Shaping a nanobody against a bacterial partition protein

The starting design was a 120-residue nanobody seated against two helices of a bacterial partition protein and the loops that follow them. Every structure and binding effect described here was computed, not measured.

Target sequence: MIAFESKAVINPTAFKEVLLVGGVESATIRVADKGLVLVLRIAGEDRILGQYRGGPRYFRSLDGAVSLLIQHGIYQLEADVKGWKPKTLTKKGGELLSGISIEP

Starting nanobody: EVQLVESGGGLVQPGGSLTLSCAASGFTFSLRVMAWYRQAPGKKRELVAGILPGGSTKYDDSVKGRFTISRDNAKNSVYLQMNSLRAEDTAVYYCARIQYRLGGGPDIVWGQGTLVTVSS

In silico complex, binder last:
Amino acid sequence: MIAFESKAVINPTAFKEVLLVGGVESATIRVADKGLVLVLRIAGEDRILGQYRGGPRYFRSLDGAVSLLIQHGIYQLEADVKGWKPKTLTKKGGELLSGISIEP
Amino acid sequence: EVQLVESGGGLVQPGGSLTLSCAASGFTFSLRVMAWYRQAPGKKRELVAGILPGGSTKYDDSVKGRFTISRDNAKNSVYLQMNSLRAEDTAVYYCARIQYRLGGGPDIVWGQGTLVTVSS
């Protein structure tokens, strides 16, 4: 039980246990290679919210990550979104530009 | 001000049932993690069950299958249905609101407690 990955990741069951004793000190959304991750400060250490089967949970959108936090009673968070493109910026310009009249 | 008022405690025989209620006021109830804790004489206060704003629940292993936590956001209330009660369930039961704060430690508000006694 010395794998760095198991110490850096908190599974969803353990996360709920920490929440119910008021143990989450901070929550940060960060951009990673496969999507967004939730970083939780617990007992002075940072943990990444994981999947039940192991490894980090990745979110495809800020809305998805925030939705999970809201469902866990977390309404204050930080986000480091350098390198993330929200859906309004990741759609081809035509769809957003089509919503903006091209005919002057 | 924030208030949590428990009710429904009492004396019950082993195998019996009780429903605990907690009426909440002074905060936006629907947004908060709510929980029941209990404290037996000479023991630390311990989590019994919790319920998240999204509806997900968590139970201490000793009460799984016997206790059910629920909430009614329209009535600002949280409930604990206790079935198949045992002498070891004897304790003061506390309603708690658990609030996460950015950069701070836990912010837990407690009710005054309601006594549950399970005895022959």

Numbering runs sequentially along each chain, without an antibody scheme. The nanobody's Tyr37, Leu47 and Ile98 gathered around target Leu20. Its CDR2 loop spanned the helices, reaching target Lys16, Glu17, Gln71 and His72, while CDR1 met target Tyr75 and CDR3 lay along target Gly22, Val24, Ile74 and Gln76. Each mutant was made from, and compared with, the best design so far, called the reference.

The first mutant changed Arg32 to Gly and Pro106 to His. Arg32 had grazed target Tyr75, and Pro106 had rested on target Gly22. The pair was predicted to weaken binding. No reliable complex emerged, though histidine may have been too bulky so near the target's backbone.

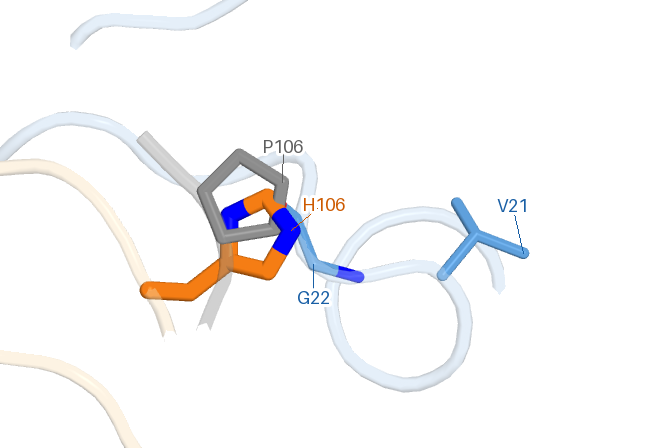
Pro106 to His near target Val21 and Gly22, with the old side chain gray, the new one orange and target residues blue. The close-ups each come from a single predicted structure, whose polar contacts are dashed; the text goes by what most predictions agree on, which may be fewer bonds.

Next came Leu31 to Phe and Gly54 to Asp. Leu31 had lain against target Tyr75, and the two positions made backbone hydrogen bonds to target Tyr75 and Gln71, respectively. The mutations were predicted to be harmless but no help, so the reference stayed. Both bonds survived, Phe31 reached target Ile70, and Asp54 formed a salt bridge with target Lys16. Why these additions brought no gain was unclear.

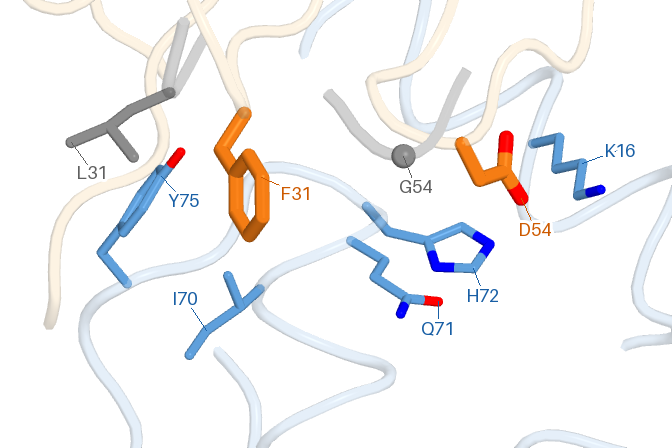
Leu31 to Phe and Gly54 to Asp, with target Lys16, Ile70, Gln71 and Tyr75.

Leu31 to Arg altered the same Tyr75 contact, alongside Ser56 to Thr, where the serine had hydrogen-bonded to target Lys16. This mutant scored below the reference. Its placement was uncertain, so neither mutation could be singled out.

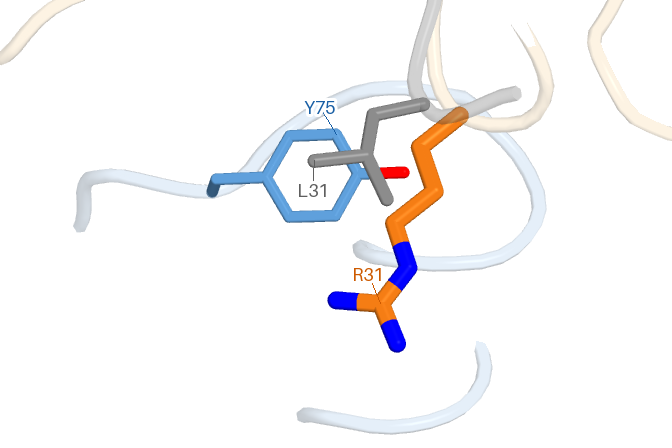
Leu31 to Arg beside target Tyr75.

In CDR3, Gly104 to Arg was paired with Pro106 to Ala. The glycine had brushed target Glu25, while the proline sat on target Gly22. The mutant was predicted to bind far better and became the reference. Ala106 kept the Gly22 contact, Arg104 found no steady partner, and nanobody Leu47 now reached target Val21. Replacing a glycine and a proline may have let the loop settle differently, but the contacts alone did not explain so large a gain.

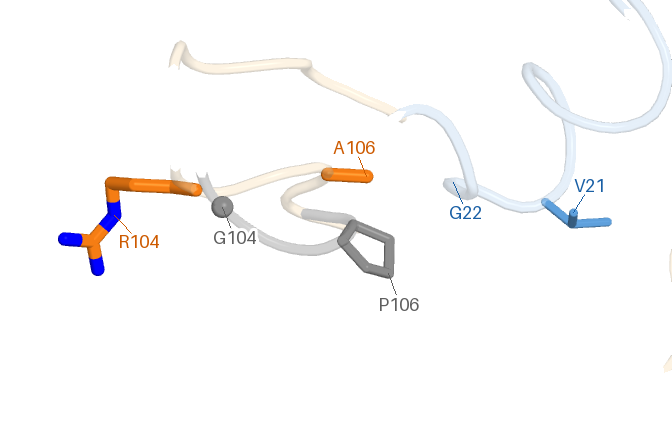
Pro106 to Ala and Gly104 to Arg, with target Val21 and Gly22.

With those carried forward, Val33 to Ser and Gly50 to Phe changed two residues lightly touching target Leu20, the valine also skimming target His72 and Gly73. They were predicted to impair binding severely. There was no dependable pose, but a ring may not have fitted where glycine had been, and serine removed a nonpolar surface.

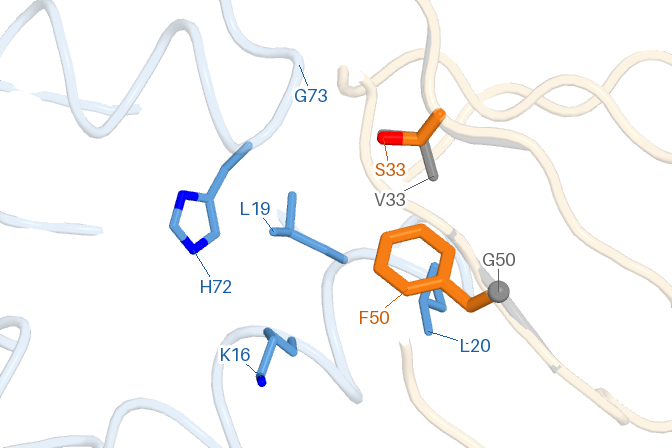
Val33 to Ser and Gly50 to Phe, laid onto the earlier pose near target Leu20, His72 and Gly73.

Leu52 to Phe came with Lys58 to Glu. Leu52 had nestled among target Lys16, Leu19 and His72, while Lys58 touched target Leu20 and formed a salt bridge with target Glu17. The mutant scored far below the reference and could not be placed with confidence. The charge reversal plausibly turned attraction to Glu17 into repulsion.

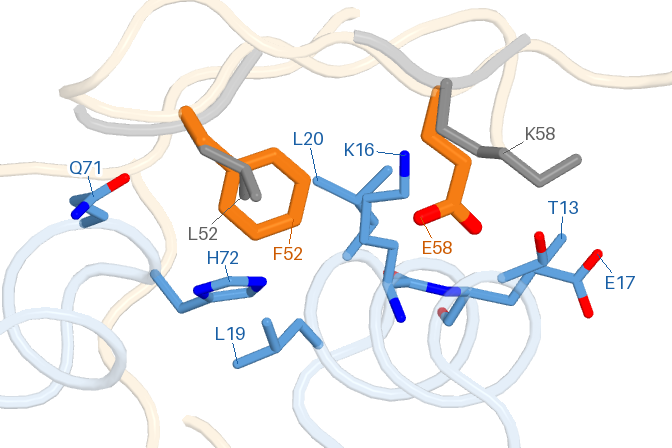
Lys58 to Glu and Leu52 to Phe, laid onto the earlier pose near target Lys16, Glu17 and His72.

Another mutant combined Pro53 to Phe with Tyr100 to Phe. Pro53 had pressed on target Gly73. In this reference, Tyr100 lay against target Val24 and Ile74 and hydrogen-bonded to the backbone of target Leu19, Gly22 and Gly23. The pair was predicted to be very harmful, leaving no trustworthy pose. Losing the tyrosine hydroxyl, crowding Gly73, or both could have been responsible.

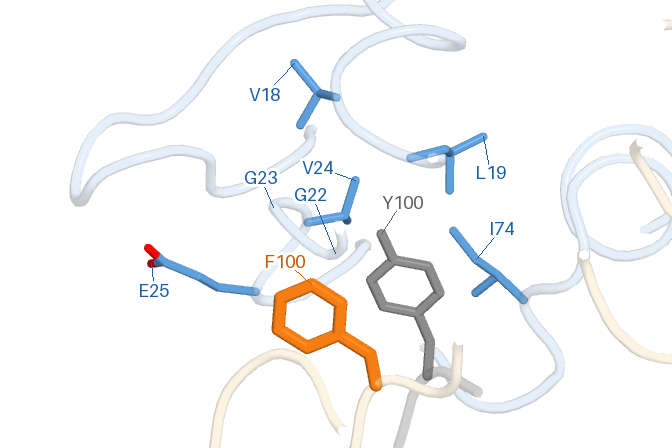
Tyr100 to Phe, laid onto the earlier pose near target Leu19, Gly22 and Gly23.

Val33 to Pro was then combined with Leu52 to Phe. The valine had only skirted target Gly73 and its surroundings, and the leucine had met target Lys16, Leu19 and His72. Together the mutations were predicted to strengthen binding greatly, and both entered the reference. Pro33 settled against Gly73, and Phe52 added target Leu20 to the leucine's contacts. Nanobody Pro53 and Lys58 gained target His72 and Thr13, respectively, and the hydrogen bond to Lys16 passed from nanobody Ser56 to the Thr57 backbone. The broader ring probably filled the space between the helices better, though the credit could not be divided.

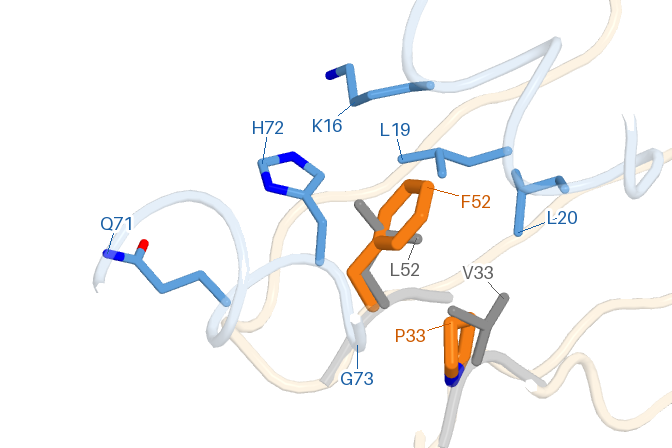
Leu52 to Phe and Val33 to Pro, with target Lys16, Leu19, Leu20, His72 and Gly73.

Pro33 to Glu and Ile98 to Val altered the side chains covering target Gly73 and Leu20, respectively. This mutant was predicted to bind far worse and had no convincing pose. Burying a charge was probably costly, and the shorter valine may have covered Leu20 less well.

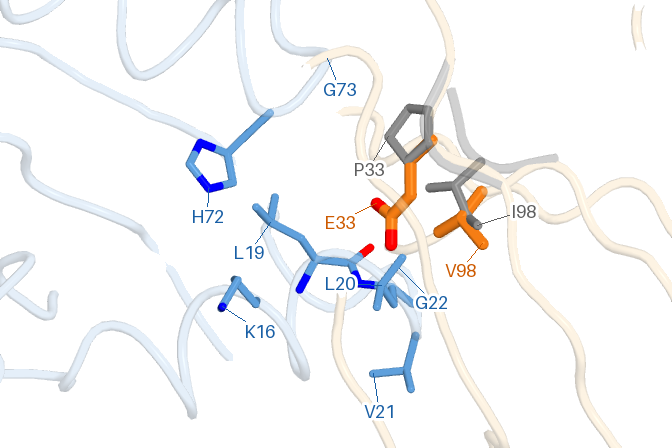
Pro33 to Glu and Ile98 to Val, laid onto the earlier pose near target Leu20 and Gly73.

Leu31 to Arg and Phe52 to Leu replaced the partner of target Tyr75 and the ring between the helices. The mutant scored far below the reference. Arg31 held no stable contact, Leu52 met target Val18 in place of the ring's partners, and nanobody Leu102 lost target Glu78, suggesting that the nanobody had shifted.

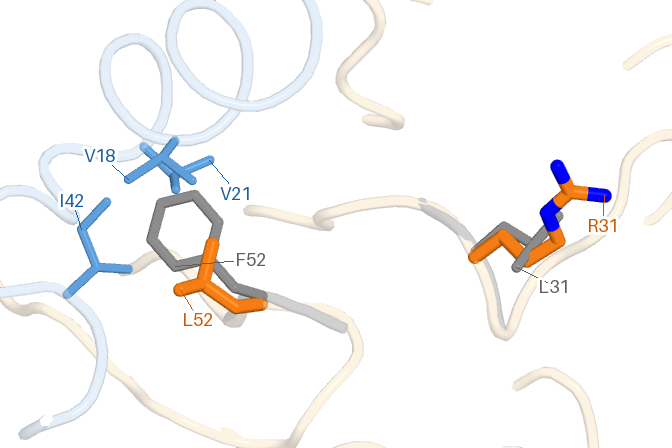
Phe52 to Leu and Leu31 to Arg, with the old binder laid onto the new pose near target Val18, Val21 and Ile42.

Phe52 to Leu was also paired with Ser56 to Thr. Both old residues bordered target Lys16 and His72, the serine now only faintly. The combination was predicted to weaken binding sharply. No pose was reliable, but losing the ring's packing was a plausible cause.

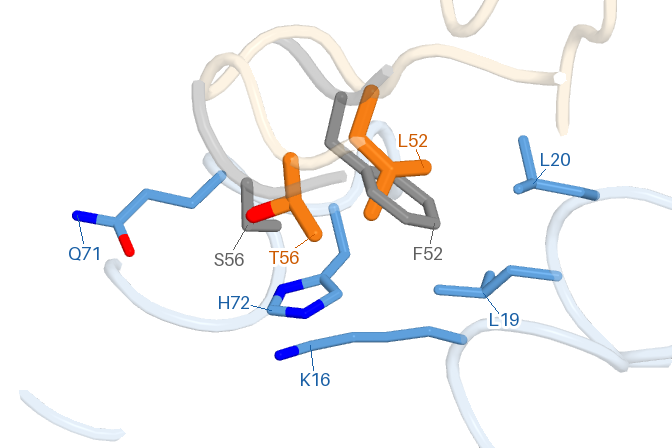
Phe52 to Leu and Ser56 to Thr, with target Lys16, Leu20 and His72.

Arg101 to Gln and Ile108 to Val changed residues that brushed target Gln76 and target Leu20 through Gly22, respectively. They were predicted to be harmless, and the reference stood. Gln101 still grazed Gln76 and Val108 grazed Gly22, while nanobody Lys58 lost its packing against target Glu17. Such peripheral side chains probably contributed little.

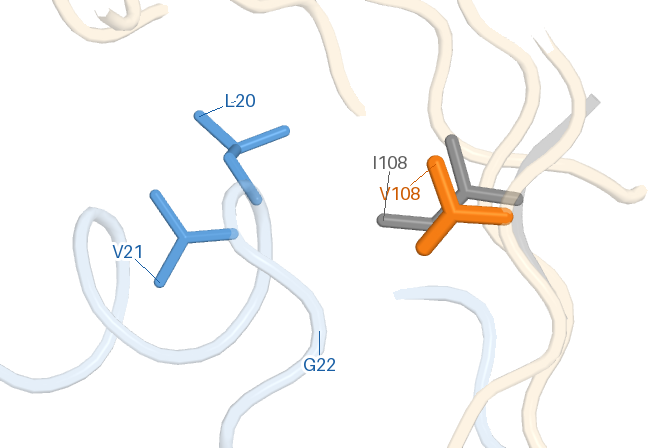
Ile108 to Val near target Leu20, Val21 and Gly22.

Met34 to Leu accompanied Phe52 to His. The methionine had scarcely reached target Leu20, which the phenylalanine contacted directly. The pair was predicted to be strongly harmful, with no clear placement. Histidine, smaller and more polar, may have been a poor match for target Leu19 and Leu20.

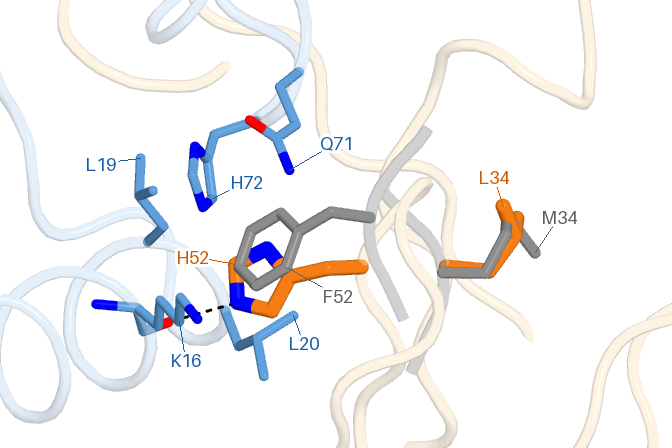
Phe52 to His and Met34 to Leu, with target Leu19, Leu20 and His72.

Tyr100 to Leu and Ile108 to Leu replaced the tyrosine bonded to the backbone of target Leu19 and Gly23, and a glancing contact near target Val21. The mutant was predicted to bind much worse. Leu108 grazed the same residues as before. Leu100 kept target Val24 and Ile74 but lost the hydrogen bonds and the packing against target Leu19 and Gly22, which likely explained the drop.

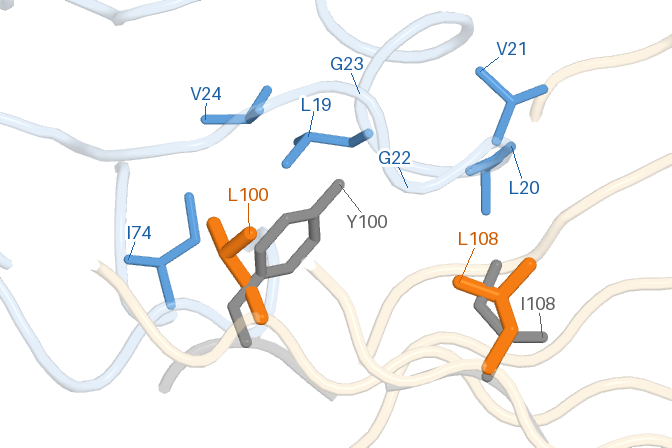
Tyr100 to Leu and Ile108 to Leu, with target Leu19, Gly22, Gly23, Val24 and Ile74.

Phe52 to Leu was next joined by Lys58 to Arg. Both old residues had touched target Leu20, with the lysine also lying along target Thr13 and Glu17. The mutant scored below the reference. Arg58 kept those contacts and made a salt bridge with Glu17, and the bond to target Lys16 returned from nanobody Thr57 to Ser56. Leu52 fell short of target Leu19, and although nanobody Pro33 picked up that residue, this apparently did not replace the ring.

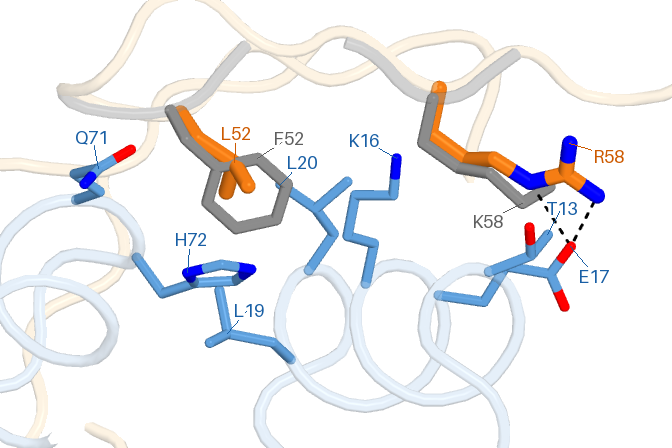
Phe52 to Leu and Lys58 to Arg, with target Thr13, Glu17, Leu19 and Leu20.

Pro53 to Leu and Ala106 to Tyr changed the proline against target His72 and Gly73 and the alanine against target Gly22. They were predicted to impair binding greatly. No dependable complex formed, perhaps because larger side chains had no room against these glycines.

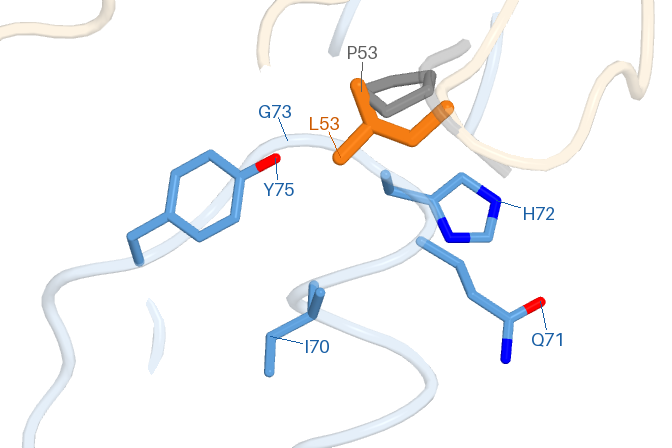
Pro53 to Leu, laid onto the earlier pose near target His72 and Gly73.

Leu31 to Asp and Lys58 to Arg revisited the contacts with target Tyr75 and target Thr13, Glu17 and Leu20. The mutant scored about level with the reference and was not kept. Asp31 preserved the packing and backbone bond to Tyr75. Arg58 added the Glu17 salt bridge and touched target Lys16, but nanobody Thr57 lost its bond there, so the effects may have cancelled.

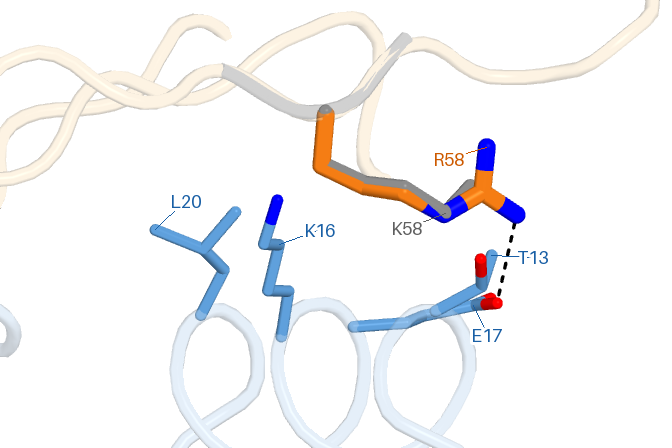
Lys58 to Arg near target Thr13, Lys16, Glu17 and Leu20.

The best design overall carried Val33 to Pro, Leu52 to Phe, Gly104 to Arg and Pro106 to Ala. It was predicted to bind far better than the start, with a confidently modelled interface.

Final nanobody: EVQLVESGGGLVQPGGSLTLSCAASGFTFSLRPMAWYRQAPGKKRELVAGIFPGGSTKYDDSVKGRFTISRDNAKNSVYLQMNSLRAEDTAVYYCARIQYRLGRGADIVWGQGTLVTVSS

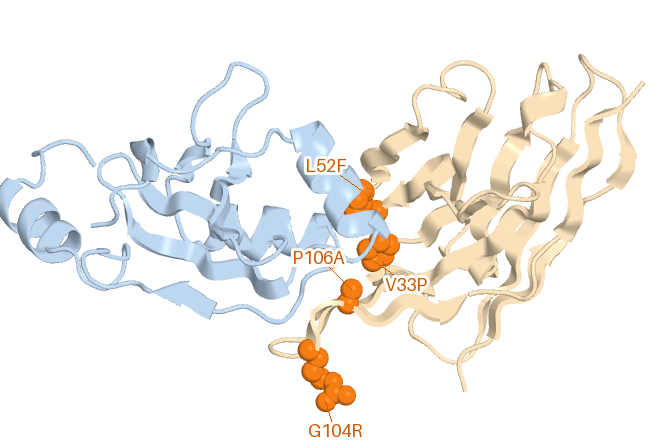
The whole final complex, with the target pale blue, the nanobody pale orange and side chains that differ from the start as orange spheres.

For this target, the predictions favored nonpolar cover over target Leu19 and Leu20, supplied by nanobody Phe52 with Leu47 and Ile98 alongside, and a tyrosine at nanobody position 100 that could both pack and hydrogen-bond to the target's backbone. Every mutant that gave up either ring fared worse, though each carried a second mutation. They also favored compact residues facing the target's glycines, namely Pro33, Pro53 and Ala106, the last of which arrived together with Arg104. Lysine or arginine suited nanobody position 58, opposite target Glu17. Position 31 held target Tyr75 partly through its backbone and accepted Leu, Phe or Asp, but both mutants with Arg there fell behind. With the same caution about paired mutations, the predictions argued against bulk at nanobody positions 50, 53 and 106, polar side chains at 33, threonine at 56 and a negative charge at 58.